# Tuning a minibinder against dephospho-CoA kinase

The target is dephospho-CoA kinase.

Target sequence: MIICVCGMIGAGKSLYCKGKNGIVSDCDELGDKEKQLDFTLENELKSENIYHITCYPTQKEREIFKNMDVKYIWINTTYSQCRNNILRRGRERDLKNMVAVLQRNEDILNRYLHSEIRFEVIDIFQTNERW

Starting binder: MKEKKLKVPKFLEIMFKIVDEVKKQGSSDEAIVKVMREFDRILKKRFGHILSERQVNKVLDIFFDRLFGGDTEDKFEKIYGVFPEEKR

The two are predicted to dock like this:
């Protein structure tokens, strides 16, 4: 089964996958989204689960995944917590472009809030951090 | 009883002045990150025995909101409410 792990930049998508049994498909490790998608499709039958990490699935990803056994999860970390996570532990390229990254997170959150996808919602951080 | 003046507000006033200067100069993302990381470090080091990580996060949120054009007067009062009162 493909598990599409979604959420804002800094939400903890990679952290969620770290303790899981299965193959992890991450664009940051594979170079670009086309290579990531190819890797996911090539390996989806090699493991019980393959974790496809994306902030929000593209139209192409949604079209291809329609015909497959896929579950969508949303890592439900707040905008503010994501901002603090990036500030504290962010990658150099995110820190160099902090304003743009935060604007992208507003767009990602907006896409989620208006999404017709039925996400399973996952909280990695304690609920009392939802300010 | 509500006319309490805390030494902490003076320190926060300095931080707000720094935030206002960063905003006025149109500082780069790297400069913003350096300032906000320094604020995080100082809040934890000087007030970590009083403030939880969640409370530090709230203070950082107010500084971010001020950087990006929010009105922070009501939120500044919330910062005072986070810090313990020294006297009653």
């Amino acid at each position: 089964m493909i598990i599409c792990v979604c959420g804002m930049i800094g939400a903890g998508k990679s952290l969620y996958c770290k303790g899981k049994n299965g193959i992890v498909s991450d664009c940051d490790e594979l170079g670009d989204k086309e290579k990531q998608l190819d890797f996911t499709l090539e390996n989806e039958l090699k493991s019980e689960n393959i974790y496809h990490i994306t902030c929000y699935p593209t139209q192409k990803e949604r079209e291809i995944f329609k015909n497959m056994d896929v579950k969508y999860i949303w890592i439900n970390t707040t905008y503010s917590q994501c901002r603090n996570n990036i500030l504290r532990r962010g990658r150099e390229r995110d820190l160099k472009n902090m304003v743009a990254v935060l604007q992208r997170n507003e767009d990602i959150l907006n896409r989620y809030l208006h999404s017709e996808i039925r996400f399973e919602v996952i909280d990695i951080f304690q609920t009392n951090e939802r300010w | 009883m509500k006319e309490k003046k805390l030494k902490v507000p003076k320190f926060l006033e300095i931080m707000f002045k720094i935030v206002d200067e960063v905003k006025k100069q149109g500082s780069s993302d790297e400069a913003i990150v350096k300032v906000m990381r320094e604020f995080d470090r100082i809040l934890k080091k000087r007030f970590g025995h009083i403030l939880s990580e969640r409370q530090v996060n709230k203070v950082l949120d107010i500084f971010f909101d001020r950087l990006f054009g929010g009105d922070t007067e009501d939120k500044f009062e919330k910062i005072y409410g986070v810090f313990p009162e020294e006297k009653r």

All structures and effects on binding described here come from computer predictions, not measurements.

## 1. F64W

F64W is predicted to stabilize the complex. Like the phenylalanine in the binder's third helix, Trp64 rests against the target's Arg83, Leu87 and Met98. Its ring NH also allows a hydrogen bond to target Asn84, a plausible source of the gain. Elsewhere, binder Arg54 gains a salt bridge to target Glu129. This candidate becomes the working design.

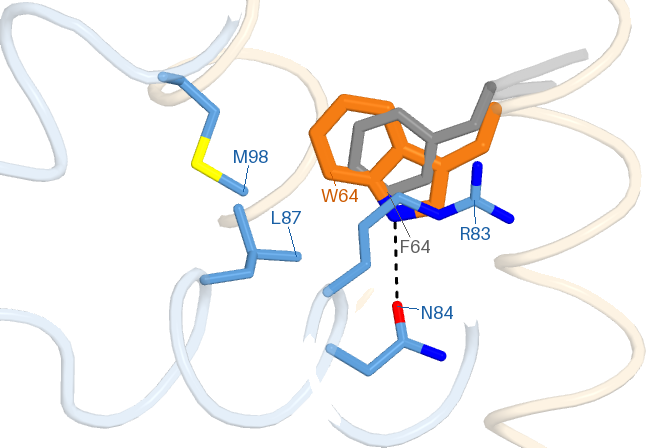
F64W beside target Arg83, Asn84, Leu87 and Met98, with the old side chain gray, the new one orange and target residues blue. Throughout, dashed lines are the polar contacts of just the one model drawn; a bond that most other predictions lack is treated as absent in the text.

## 2. E30D/D61L

E30D/D61L is predicted to destabilize the complex severely, leaving no reliable binding arrangement. Binder Glu30 had touched target Lys96, while Asp61 paired with target Arg83 and hydrogen-bonded to Asn84. Leucine can make neither polar interaction, making D61L the likelier cause, though it is not tested alone.

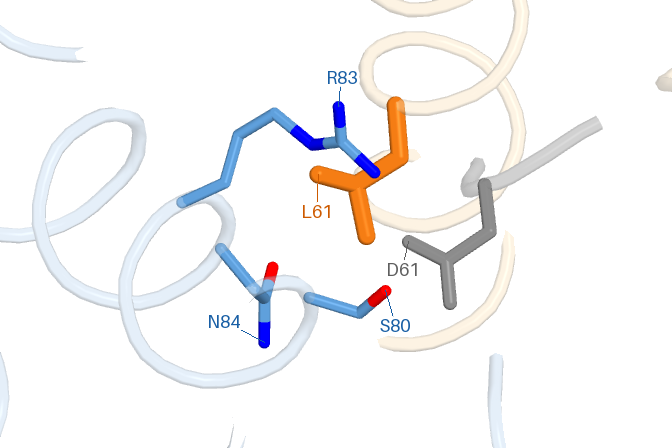
D61L with target Ser80, Arg83 and Asn84.

## 3. D29E/F68I

The model predicts that D29E/F68I destabilizes the complex. Binder Asp29 hydrogen-bonded to the backbone of target Met98 and Val99; the longer glutamate keeps only the Met98 bond. Binder Phe68 lay against target Val99 and Leu102, whereas isoleucine only grazes Arg83 and Leu102. Either loss could matter.

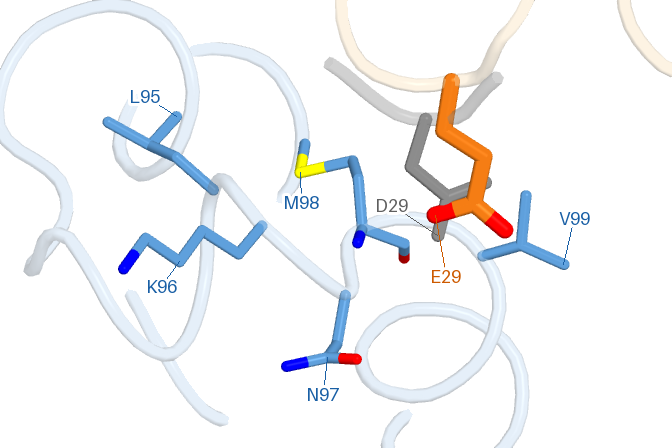
D29E with target Leu95 through Val99.

## 4. R37G

R37G alone is predicted to destabilize the complex greatly. Binder Arg37 leaned on target Leu87 and hydrogen-bonded to its backbone; with glycine, no convincing placement emerges. Removing the side chain forfeits both interactions and may also loosen the binder's second helix.

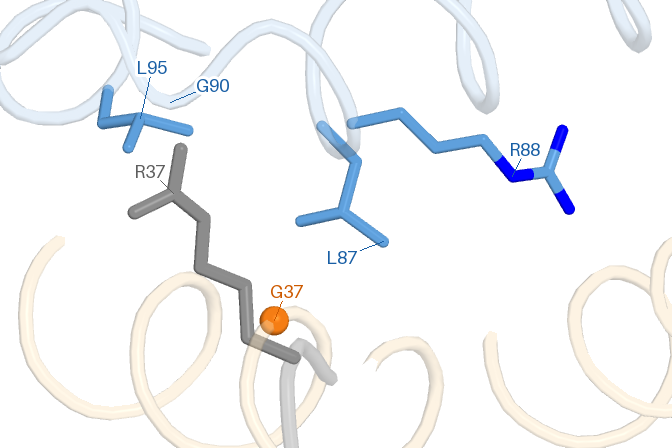
R37G with target Leu87, Arg88, Gly90 and Leu95.

## 5. N57T

With N57T, the complex is predicted to be destabilized. In the binder's third helix, Asn57 hydrogen-bonded to target Gln81 and Arg88 while touching Asn84. Threonine keeps the latter two contacts but loses Gln81, suggesting that the longer amide bridges this polar patch better. The binder's salt bridge from Arg54 to target Glu129 also disappears.

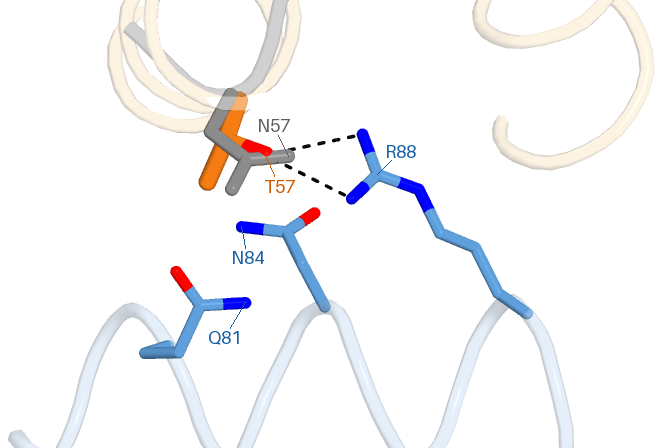
N57T with target Gln81, Asn84 and Arg88.

## 6. R37V/R54G

R37V/R54G is predicted to destabilize the complex sharply, and the binder's position becomes uncertain. Valine cannot reproduce Arg37's hydrogen bond to target Leu87. Glycine gives up Arg54's salt bridge to target Glu129 and its contact with Trp131. Both changes also put poor helix formers into helices.

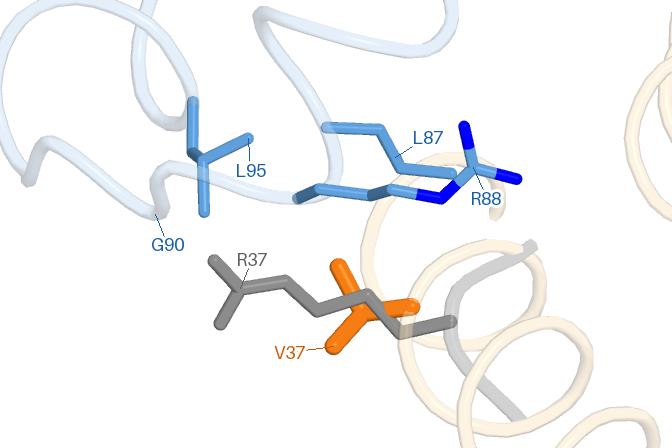
R37V with target Leu87, Arg88, Gly90 and Leu95.

## 7. R37Y/D40W/F68M

Together, R37Y/D40W/F68M are predicted to destabilize the complex. Binder Tyr37 spreads across target Leu87, Gly90 and Leu95 but lacks the backbone hydrogen bond. Trp40 touches target Arg88 without aspartate's salt bridge, and Met68 finds no steady partner. The added bulk apparently fails to repay these losses.

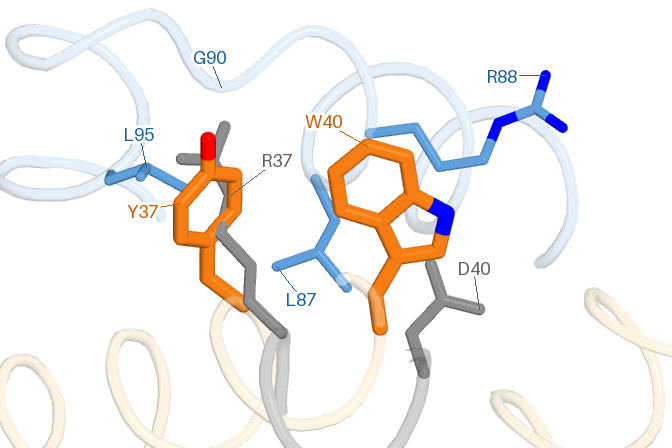
R37Y/D40W with target Leu87, Arg88, Gly90 and Leu95.

## 8. D40N/F68E

Destabilization is the prediction for D40N/F68E. Binder Asn40 hydrogen-bonds to the backbone of target Leu87 but, being neutral, loses the salt bridge to Arg88. Binder Glu68 pairs with target Arg83 instead of covering Val99 and Leu102. The new polar contacts seem a poor exchange.

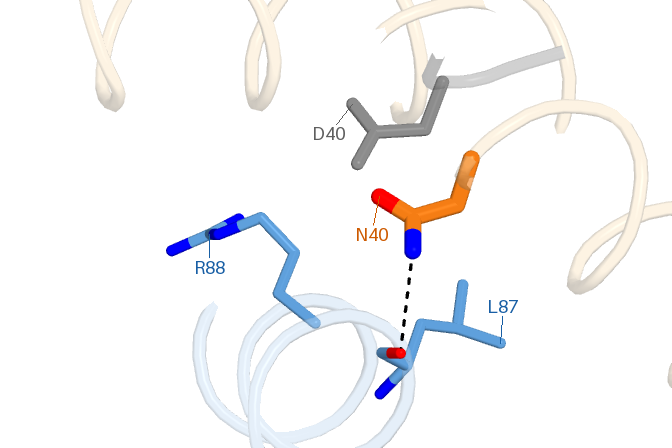
D40N with target Leu87 and Arg88.

## 9. K44Y/R54K

K44Y/R54K is predicted to destabilize the complex substantially. Binder Tyr44 rests against target Arg88, removing the positive charge that lysine placed nearby. However, Lys54 touches only target Asn128, losing Glu129 and Trp131. The binder shifts, and Asp29 loses its hydrogen bonds to the target backbone. How much each mutation contributes is unclear.

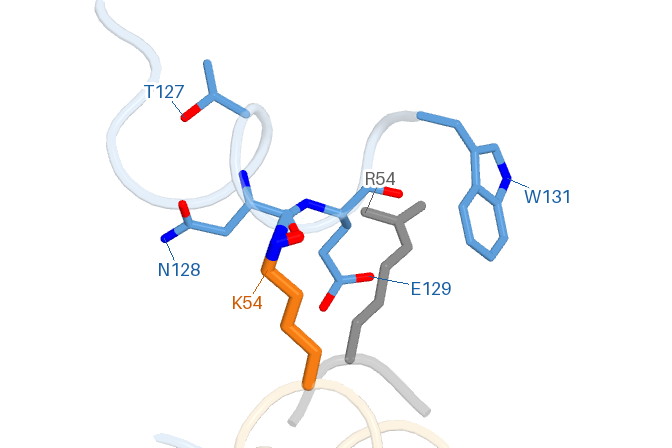
R54K with target Thr127, Asn128, Glu129 and Trp131.

## 10. K34Y/K44I

K34Y/K44I is predicted to stabilize the complex. In the binder's second helix, Tyr34 reaches target Leu95, where lysine made no lasting contact. Ile44 lies against target Arg88, replacing likely charge repulsion with nonpolar contact. The binder shifts and Asp29's hydrogen bonds are lost here too, so they appear dispensable. Both mutations join the working design.

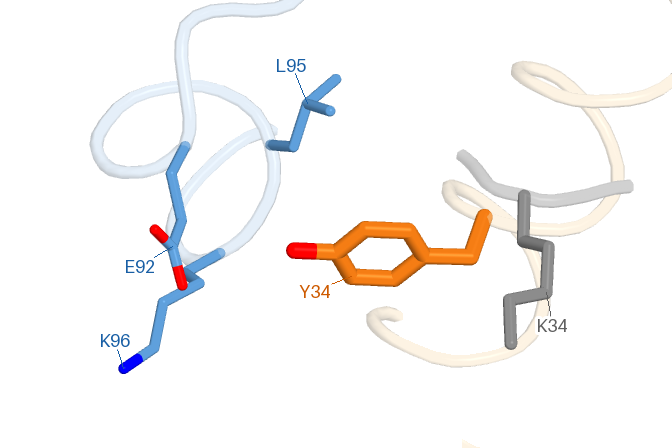
K34Y with target Glu92, Leu95 and Lys96.

## 11. D29L/V33I/Y80R

A large destabilization is predicted for D29L/V33I/Y80R, with no dependable model of the complex. Binder Asp29 had touched target Val99, and Val33 sat against Leu95 and Met98. Binder Tyr80, in the fourth helix, had no steady target contact. Crowding or a disturbed fold is possible, but the contacts cannot say.

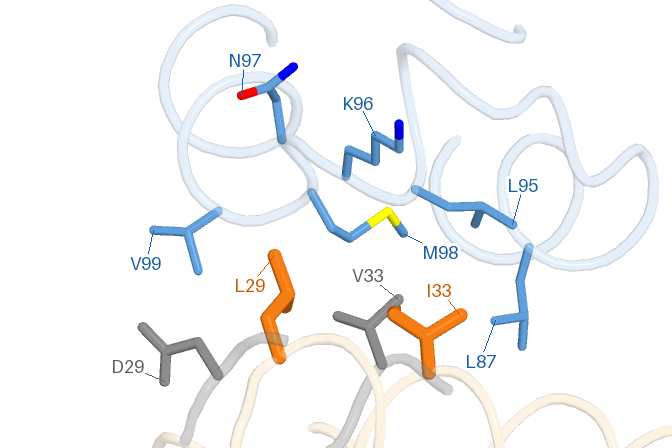
D29L/V33I with target Leu87 and Leu95 through Val99.

## 12. V33A/D40S/I79V

V33A/D40S/I79V is also predicted to destabilize the complex heavily, yielding no trustworthy arrangement. Alanine shrinks the binder side chain facing target Leu95 and Met98, while serine cannot keep Asp40's salt bridge to target Arg88. Binder Ile79 had no steady target contact. Every replacement of Asp40 so far accompanies a setback, though always alongside other mutations.

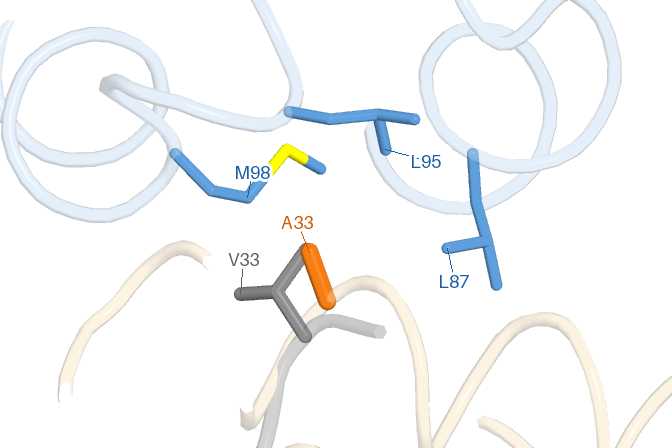
V33A with target Leu87, Leu95 and Met98.

## 13. R37H/E53K

The pair R37H/E53K is predicted to stabilize the complex. Binder His37 keeps the hydrogen bond to target Leu87's backbone, drops one to Arg88's, and lies against Leu87 and Leu95. Binder position 53 switches partners: glutamate paired with target Arg88, whereas lysine forms a salt bridge and a backbone hydrogen bond with Glu129 and touches Arg130 and Trp131.

Binder Ile44 and Leu51 now engage target Trp131 too. This wider hold on the target's tail may explain the gain, and both mutations are kept.

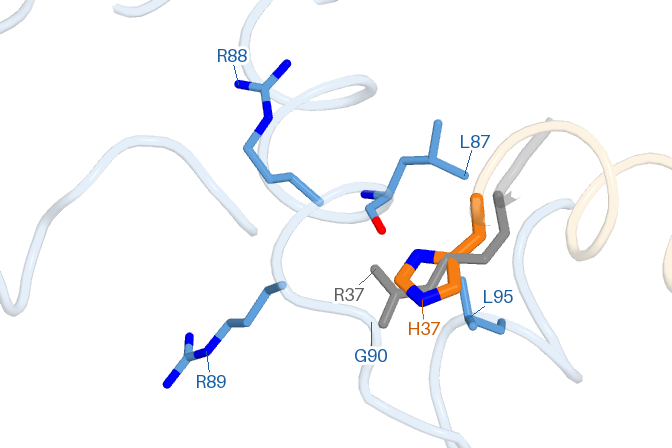
R37H with target Leu87 through Gly90 and Leu95.

## 14. I32K/R54N/K87D

I32K/R54N/K87D is predicted to stabilize the complex further. Binder Asn54 touches target Thr127, as arginine did after the previous change, and binder positions 32 and 87 make no steady target contact before or after. Binder Trp64 gains target Leu102 but loses Met98 and its hydrogen bond to Asn84. These contacts do not explain the improvement. All three mutations enter the working design.

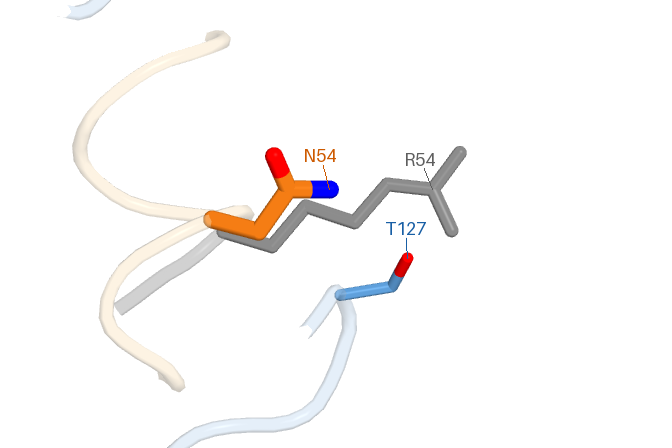
R54N with target Thr127.

## 15. F11A/V33A/R41Q

F11A/V33A/R41Q is predicted to leave stability essentially unchanged. Binder Ala33 still reaches target Leu95 and Met98, Gln41 merely brushes target Arg88, and position 11 remains without a target partner. The working design stays as it is.

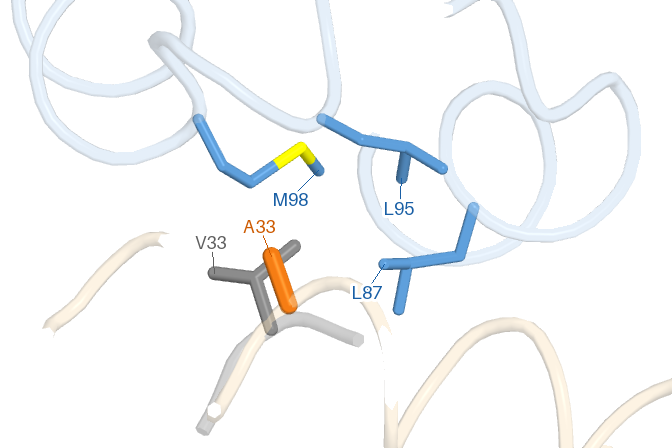
V33A beside target Leu87, Leu95 and Met98.

## 16. V33A/R46K

V33A/R46K likewise has little predicted effect on stability and is not adopted. Binder Ala33 again preserves valine's contacts, and neither residue at position 46 steadily touches the target. Alanine thus seems tolerated here, which points toward D40S or I79V in candidate 12, although the background has since changed.

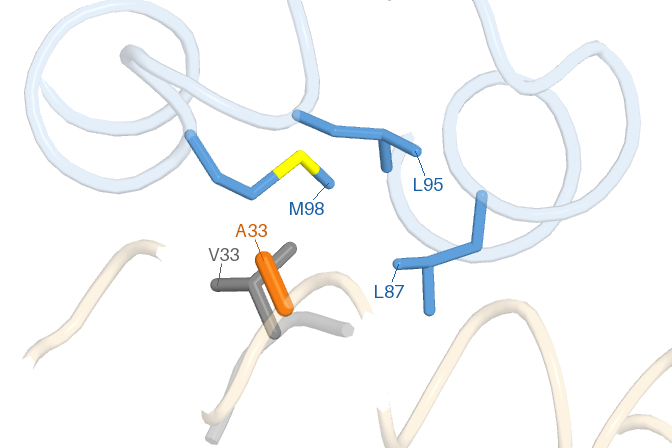
V33A facing target Leu87, Leu95 and Met98.

## 17. I44L/V56A

I44L/V56A is predicted to destabilize the complex. Binder Leu44 still touches target Arg88 and Trp131, and Ala56 still touches Trp131. Since the partners are unchanged, the cause is uncertain; altered branching and a smaller side chain may fit the tryptophan less snugly.

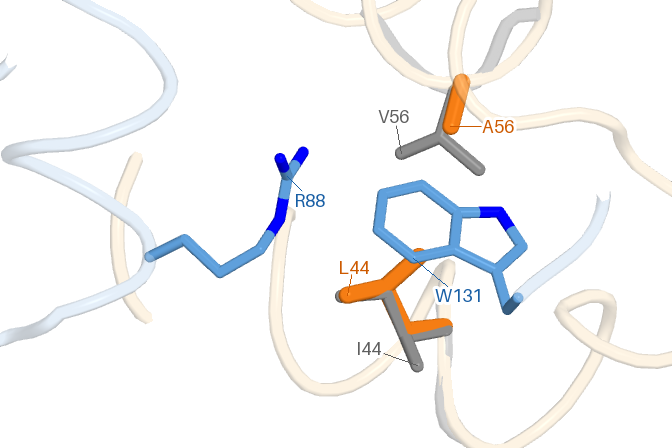
I44L/V56A with target Arg88 and Trp131.

## 18. Y34W/I44M/N54K

For Y34W/I44M/N54K, the model predicts a destabilized complex. Binder Trp34 loses tyrosine's contact with target Leu95, while Met44 retains Arg88 and Trp131. Lys54 adds a backbone hydrogen bond to target Thr127, but binder Lys53 loses close contact with Glu129 and Arg130, and Leu51 loses its bond to Trp131. A looser hold on the tail may contribute.

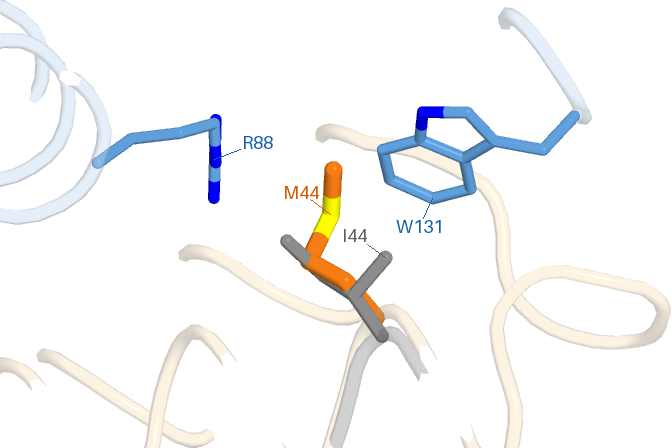
I44M with target Arg88 and Trp131.

## The resulting design

Candidate 14 is the best overall, carrying I32K/K34Y/R37H/K44I/E53K/R54N/K87D/F64W. Its interface is modelled with confidence, and its complex is predicted to be far more stable than the starting one.

Final binder: MKEKKLKVPKFLEIMFKIVDEVKKQGSSDEAKVYVMHEFDRILIKRFGHILSKNQVNKVLDIFWDRLFGGDTEDKFEKIYGVFPEEDR

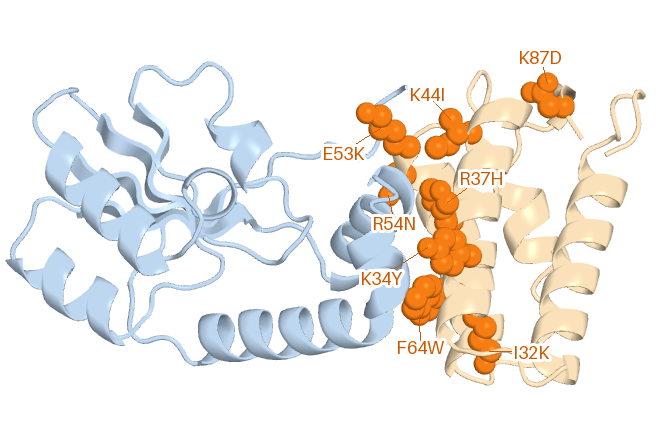
The final complex, with the target pale blue, the binder pale orange and side chains that differ from the start as orange spheres.

## What this target wants

Around the target's Arg83, Asn84 and Arg88, the predictions favor polar partners: acidic binder residues at 40 and 61, and asparagine at 57. Target Leu87, Leu95, Met98 and Leu102 offer nonpolar surface, met by binder Met36, a small side chain at 33, Tyr34 and Trp64. Binder position 37 appears to need a side chain that can hydrogen-bond to target Leu87's backbone, as histidine and arginine do.

At the target's tail, the predictions favor binder Lys53 opposite Glu129, with Ile44 and Val56 against Trp131. They argue against glycine at binder position 37, threonine at 57, and combinations that remove Asp40 or Asp61, replace Phe68 or put lysine at 54. Only the preferences at 37, 57 and 64 have support from single mutations; the rest are inferred from contacts and combined changes.